Scientist: The surface this nanobody covers is a patch of strands and loops, rich in aromatic and charged side chains, on a GFA family protein from Pseudomonadota.

The target sequence is MLTGSCHCGRLNWRFDGAPHEATICNCSVCRRYGVIWIYGYEADGVSVTGDSRIYKTDRARLEFHFCPDCGCITAWRMAEATADGRRRMAVNLRLTEDQDVIRTIPLGRYDGLHETGEMKRDGRMVADLMP

The starting binder is EVQLVESGGGLVQPGGSLRLSCAASGSTFSWPDMAWYRQAPGKGRELVAGIDFQNKPYYADSVKGRFTISRDNAKNTLYLQMNSLRPEDTAVYYCAFDPIGPPDHDDYIYWGQGTLVTVSS

Structure prediction before any mutation:
Amino acid sequence: MLTGSCHCGRLNWRFDGAPHEATICNCSVCRRYGVIWIYGYEADGVSVTGDSRIYKTDRARLEFHFCPDCGCITAWRMAEATADGRRRMAVNLRLTEDQDVIRTIPLGRYDGLHETGEMKRDGRMVADLMP
Amino acid sequence: EVQLVESGGGLVQPGGSLRLSCAASGSTFSWPDMAWYRQAPGKGRELVAGIDFQNKPYYADSVKGRFTISRDNAKNTLYLQMNSLRPEDTAVYYCAFDPIGPPDHDDYIYWGQGTLVTVSS
């Protein structure tokens, strides 16, 4: 189980189990936030607590949740449920205090810029994005 | 670019079986949500079966117990085994892939061209 929080402590997330992959995305939003995502389903292994503010463009499927006080991007959540009634959700792995534990998680690459989705892995791990 | 090609449709008698395949190219499919939909004449598309990025299958009530969804990530192929077919299963069946992760602002669910299944005596 992993936990994370925004810098001021007002937003917190919980991720049950161990993530097998951490994803980076090159889309205009994700590159500006500099975020590393771990994926799940809302209330089914992934949860966020605290009062967040939402950023969502008119056409986007995703709601980006950030702390209104310290600005940390904490999660995204799909605006609509998938066909099975669950909502896809991701939390920002950078917010965990368990920084040593996450270093060996393999990186997934997601091409949001060209909308081609998951890319082949290049052998990097989370540690390669950290000092 | 993801491209999806369905195959395995055809004419079958009630009570028969068919196996649909959806071959994918252009990306890895080990973690997208994947599904089969169908569209009967004069009706909208409806979910038949899906498999989530964690390999957990789910089914529409109308096919539960008769249909089995599976995937082979090494072959980038999604399957639908359809047993105990009924005339009301007659439809064009579509493979759909919904990648996990944020698209910038355009919604994209990838669809195949479809394969026709006809169940009639």

What holds them together?

Colleague: The structures and binding changes here are all computed, not measured. Numbering runs sequentially along each chain, without an antibody scheme. Binder W31 and F53 lie against target Y39, while binder D33 and D98 form salt bridges to target R88. Each trial is compared with the template, the best design so far.

Scientist: How should S27→T + D98→E + Y108→L rank against the template?

Colleague: Below it in predicted binding. The variant has no reliable placement, so its contacts are unknown. D98 in CDR3 pairs with target R61 and R88, and a longer acid may fit them less well.

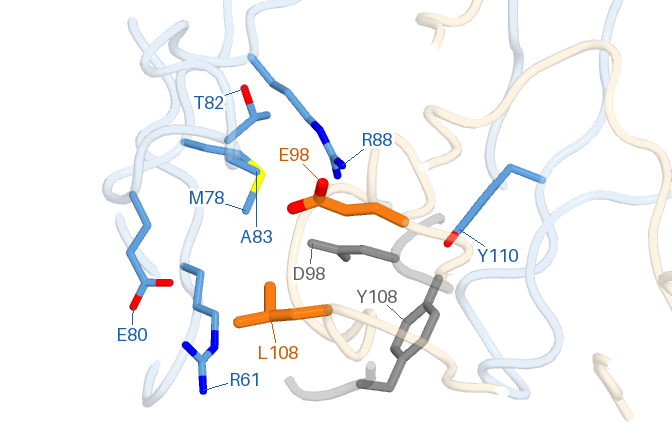
D98→E + Y108→L near target R61 and R88, with old side chains gray, new ones orange and target residues blue. Dashes in these pictures mark polar contacts in a single prediction; the description keeps to bonds found in a majority of the models.

Scientist: Suppose P102→S + P103→A + Y108→N were present. Would this be a poorer binder?

Colleague: No, a better one is predicted. The CDR3 prolines contribute little contact, whereas S102 hydrogen-bonds to the backbone of target G112, and A103 reaches target V29, F64 and the T57 backbone. Removing the rigid rings may let the loop settle. N108 has no lasting contact. This becomes the template.

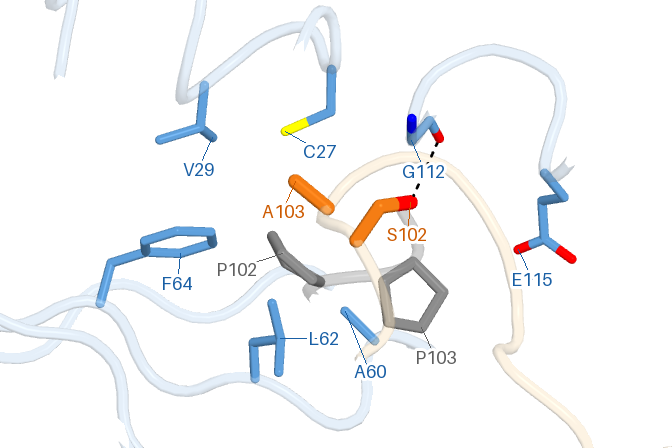
P102→S + P103→A near target V29, F64 and G112, with the old binder overlaid on the new pose.

Scientist: Does D33→Y + F53→A + D106→Q gain or lose affinity?

Colleague: It loses a great deal of predicted affinity, and its position is uncertain. The mutations remove D33's charge beside target R88 and F53's ring over target Y39, G40 and Y41. Either loss could matter.

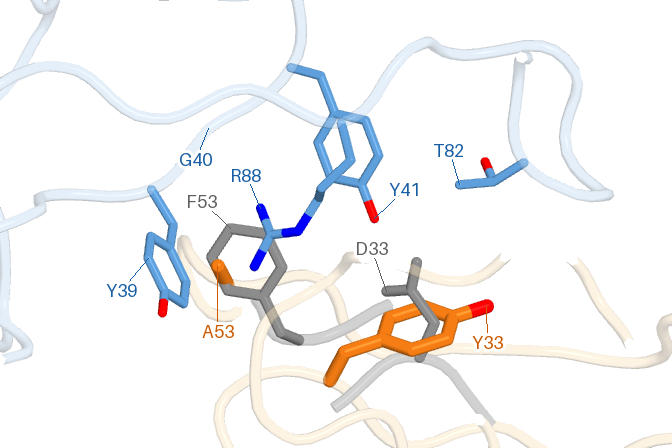
D33→Y + F53→A near target Y39, Y41 and R88.

Scientist: Would D52→Y + P99→R + A103→V strengthen the grip?

Colleague: No, the predicted grip is much weaker, with no dependable pose. Every replacement is bulkier, so crowding is plausible, whether beside target Y41 at binder position 52 or target V29 and F64 at 103.

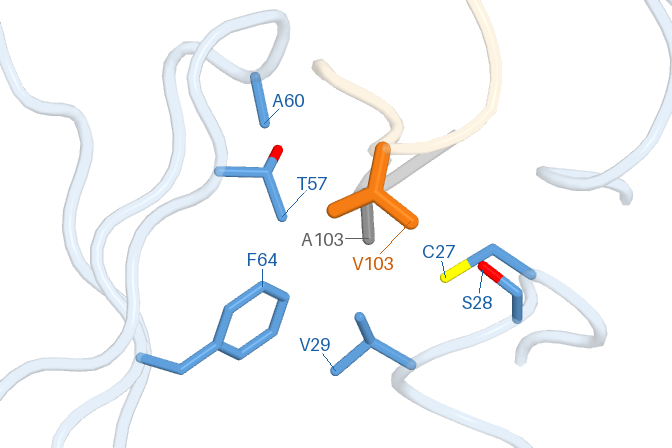
A103→V near target V29 and F64.

Scientist: I only have budget for improvements. Does W31→L + D52→S + G101→P qualify?

Colleague: It qualifies; predicted binding rises. In CDR1, W31 by now only grazes target E118, while the smaller leucine meets target Y39, Y110 and E118. P101 trades glycine's backbone hydrogen bond for contact with target R61 and the nonpolar L62 and M78. S52 gives up a salt bridge to target R86, evidently an affordable loss. All three enter the template.

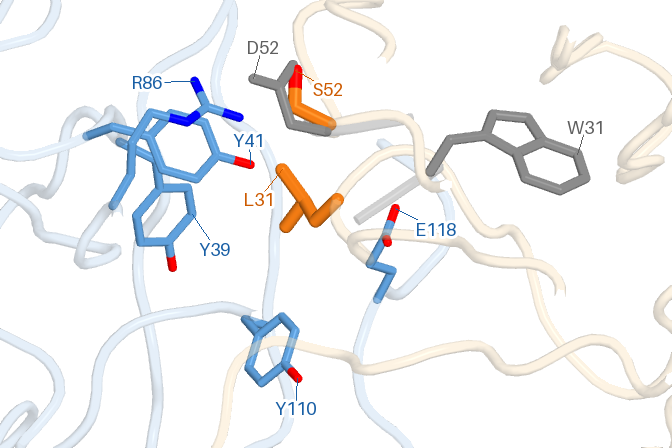
W31→L + D52→S near target Y39, Y41 and R86, with the old binder overlaid on the new pose.

Scientist: Where does I100→M + D104→A + Y110→T rank?

Colleague: Far below the template, by prediction. Alanine cannot keep D104's hydrogen bonds to target S28, and M100 touches target Y39 and W76 but loses isoleucine's contact with target R88 and Y110. CDR3 probably loses anchorage.

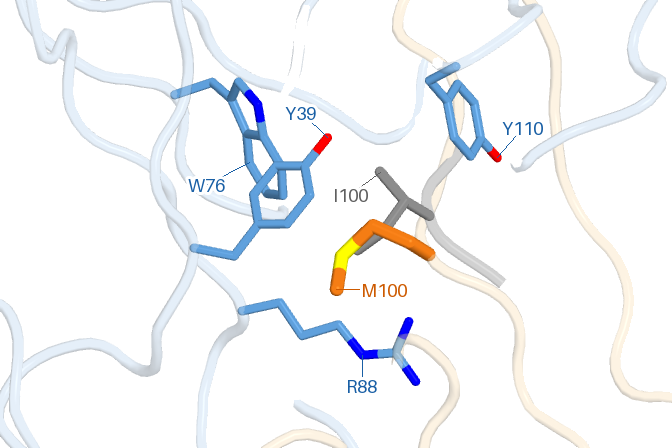
I100→M near target Y39, W76, R88 and Y110.

Scientist: Would F53→W + P99→A + S102→N make a poorer binder?

Colleague: Yes, a poorer one is expected. W53 in CDR2 loses contact with target G40, and N102 lacks serine's hydrogen bond to target G112. Both sites may suit the smaller side chain. Contacts at binder position 99 stay marginal.

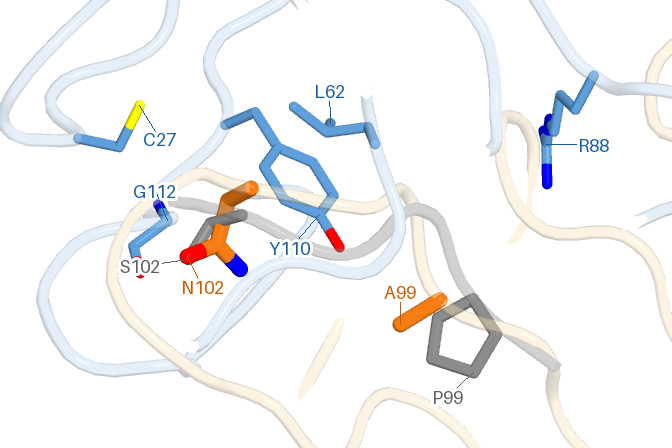
P99→A + S102→N near target C27, R88 and G112.

Scientist: Does affinity rise or fall with S27→N + F53→W + D98→E?

Colleague: It falls sharply in the prediction. E98 keeps the salt bridge to target R61 but not to R88, and W53 slips off target Y41. Similar chemistry apparently cannot replace the right size. Binder position 27 remains peripheral.

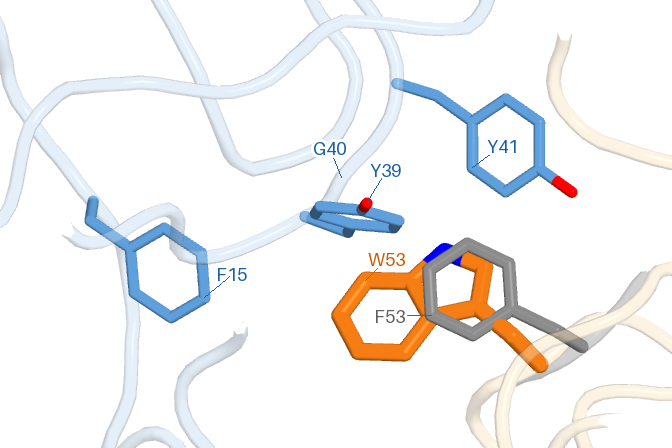
F53→W near target Y39, G40 and Y41.

Scientist: Would S52→Y + D104→Q + D106→W tighten the hold?

Colleague: No, the modelled hold is far weaker. Q104 bonds to the backbone of target S28 but no longer its side chain. The new rings reach target R86 and E115, yet the binder shifts and its F53 and Q54 leave target Y41. Added bulk may displace existing contacts.

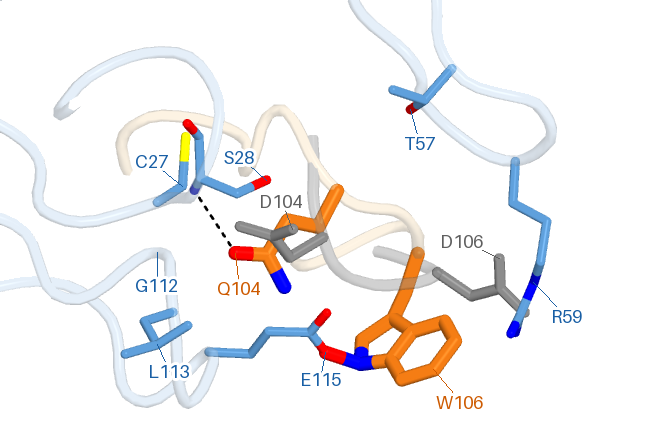
D104→Q + D106→W near target S28, R59 and E115.

Scientist: Does S30→D + L31→F + S52→N earn a place in my budget?

Colleague: It doesn't; predicted binding drops. D30 pairs with target R121 but abandons serine's hydrogen bonds to target E118, perhaps repelled by that acid. F31 also leaves target E118, and binder D33 loses its salt bridge to target R88.

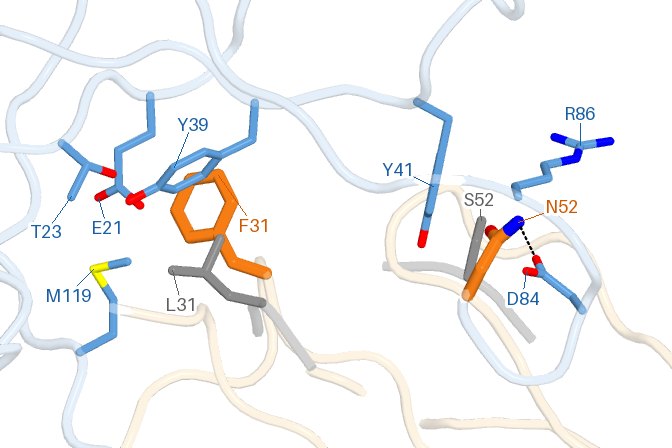
L31→F + S52→N near target E21, Y39 and Y41.

Scientist: How does D104→I + D107→N + Y110→H compare with the template?

Colleague: It is predicted to rank lower. N107 removes a like-charge clash with target E115, but I104 cannot hydrogen-bond to target S28. Its nonpolar contacts with target C27, V29 and L113 seem not to compensate.

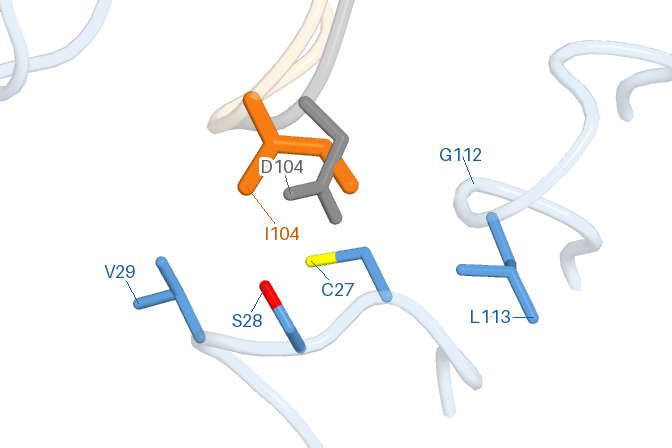
D104→I near target C27, S28, V29 and L113.

Scientist: Suppose we had I100→M + P101→Q + A103→F. Would binding suffer?

Colleague: Yes, severely in the prediction, and no trustworthy pose emerges. The original residues fit against target W76, L62 and F64 respectively, so longer or larger replacements may not fit this nonpolar stretch.

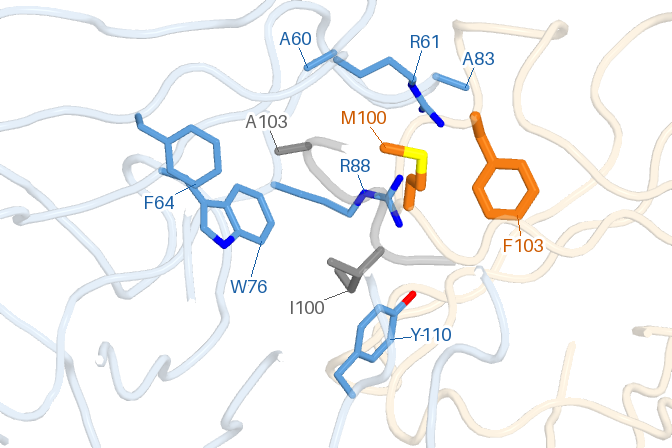
I100→M + A103→F near target F64 and W76, with the variant overlaid on the earlier pose.

Scientist: Is affinity gained or lost with F53→I + I100→E + D107→E?

Colleague: Much is lost, as modelled. E100 hydrogen-bonds to target Y39 but puts a charge among aromatic rings, which is probably costly. I53 leaves target G40, and binder L31 leaves target Y39.

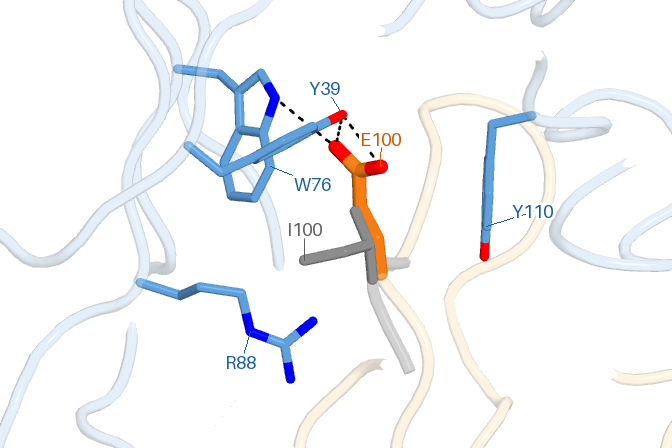
I100→E near target Y39, W76 and Y110.

Scientist: Would T28→S + S30→H + L31→H strengthen the grip?

Colleague: Yes, stronger binding is predicted. Binder S28 goes from skimming target E118 to bonding with it backbone to backbone. H30 extends beyond serine's reach to target T23, Y39, Y110 and G117, hydrogen-bonding to Y39 and E118. H31 gives up leucine's contacts with target Y110 and E118 but bonds to target E21. Polar rings plausibly suit this aromatic, acidic patch. This is the new template.

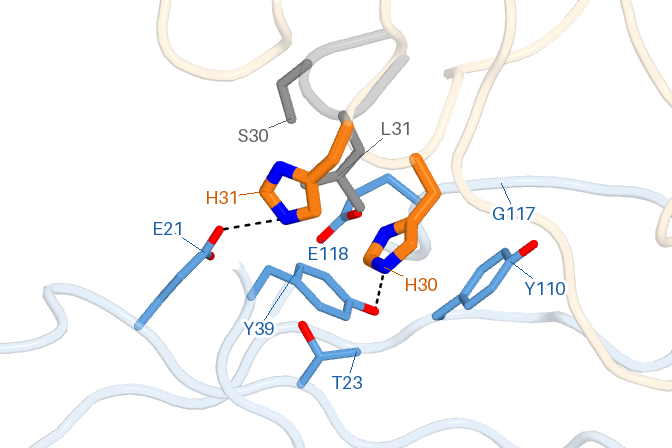
S30→H + L31→H near target E21, Y39 and E118, with the old binder overlaid on the new pose.

Scientist: Is S52→G + P101→T + N108→A worth funding?

Colleague: No; predicted binding drops steeply. G52 scarcely reaches target Y41, and T101 only brushes target L62 and M78, where proline sits snugly. The binder shifts, taking its H30 off target Y39. Looser packing may be responsible.

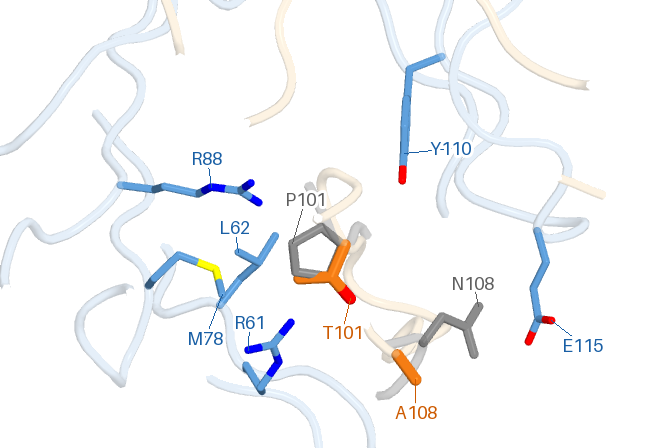
P101→T + N108→A near target R61, L62 and M78.

Scientist: Where would S102→I + A103→Y + I109→Q stand?

Colleague: Far below the template in predicted binding. Y103 adds hydrogen bonds to target T57, but I102 cannot keep the one to target G112, and Q109 leaves target R61. Binder D98 also loses its salt bridge to target R88. The local gain seems outweighed.

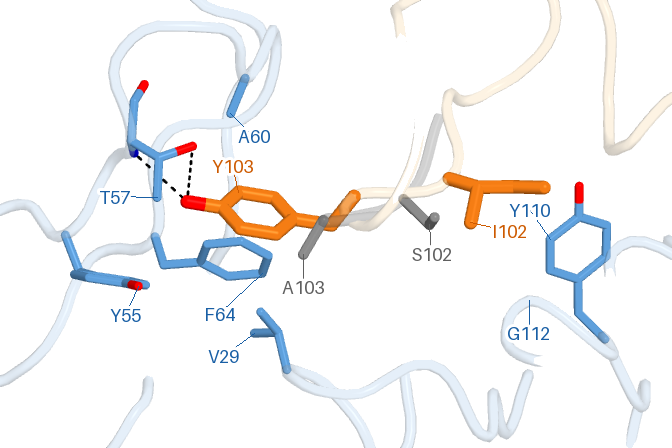
S102→I + A103→Y near target T57, F64 and G112.

Scientist: Would D98→R + A103→R + D104→E leave a poorer binder?

Colleague: Yes, a far poorer one is predicted. R98 replaces the salt bridges to target R61 and R88 with a presumably repulsive charge. R103 loses target F64, and E104, though still acidic, loses the hydrogen bonds to target S28.

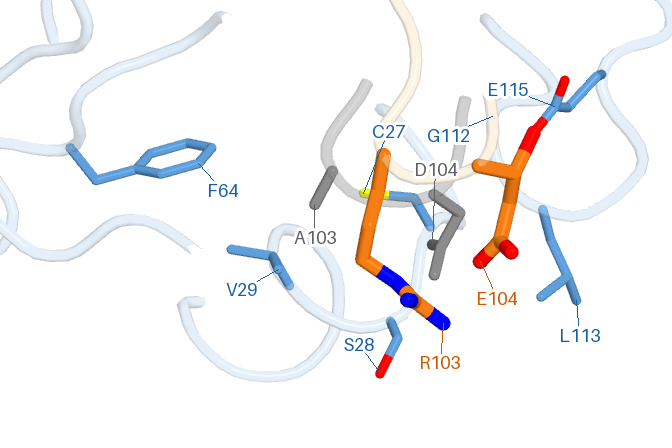
A103→R + D104→E near target S28, V29 and F64.

Scientist: Does I100→V + H105→F + D106→P gain or lose affinity?

Colleague: Neither; predicted affinity is about level, so the template stays. V100 preserves isoleucine's contacts. F105 still rests against target L113, H114 and E115 without histidine's hydrogen bonds, and P106 loses a bond to the backbone of target R61. The contacts don't explain why this costs so little.

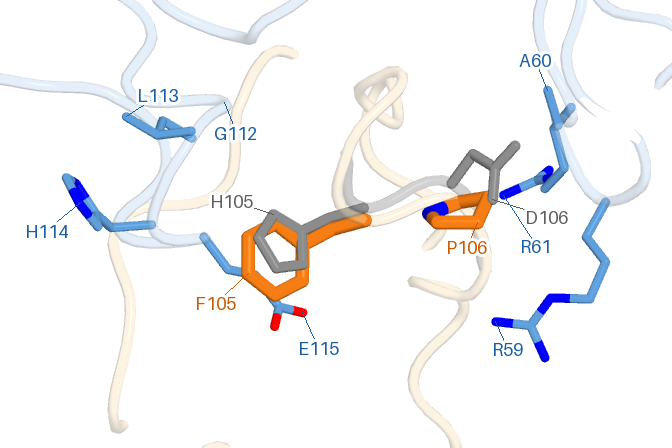
H105→F + D106→P near target R61, L113 and H114.

Scientist: Which design comes out best overall?

Colleague: The one carrying T28→S + S30→H + L31→H + D52→S + G101→P + P102→S + P103→A + Y108→N. It is predicted to bind far better than the start, with a confidently modelled interface.

Its sequence is EVQLVESGGGLVQPGGSLRLSCAASGSSFHHPDMAWYRQAPGKGRELVAGISFQNKPYYADSVKGRFTISRDNAKNTLYLQMNSLRPEDTAVYYCAFDPIPSADHDDNIYWGQGTLVTVSS

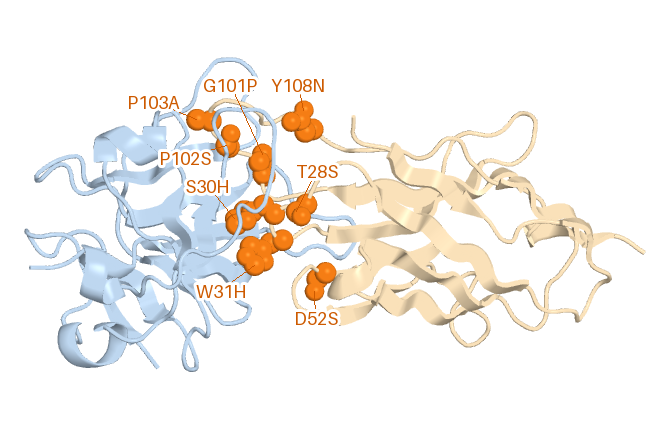
The final complex, with the target pale blue, the binder pale orange and side chains differing from the start as orange spheres.

Scientist: What does this target want from a binder?

Colleague: Mutations come in groups, so individual roles are inferred. The predictions favor aspartates at binder 33 and 98 facing target R88, histidines at 30 and 31 beside target Y39, E21 and E118, and serine at 52 with phenylalanine at 53 against target Y41.

In CDR3 they favor isoleucine or valine at 100, proline at 101 and alanine at 103 against the nonpolar surface, with serine at 102 and aspartate at 104 bonding to target G112 and S28. Binder positions 105 and 106 look more tolerant.

They disfavor lengthening or reversing the acid at binder 98, placing a charge at 100, replacing the aspartate at 104, and adding bulk at 52, 53, 102 or 103.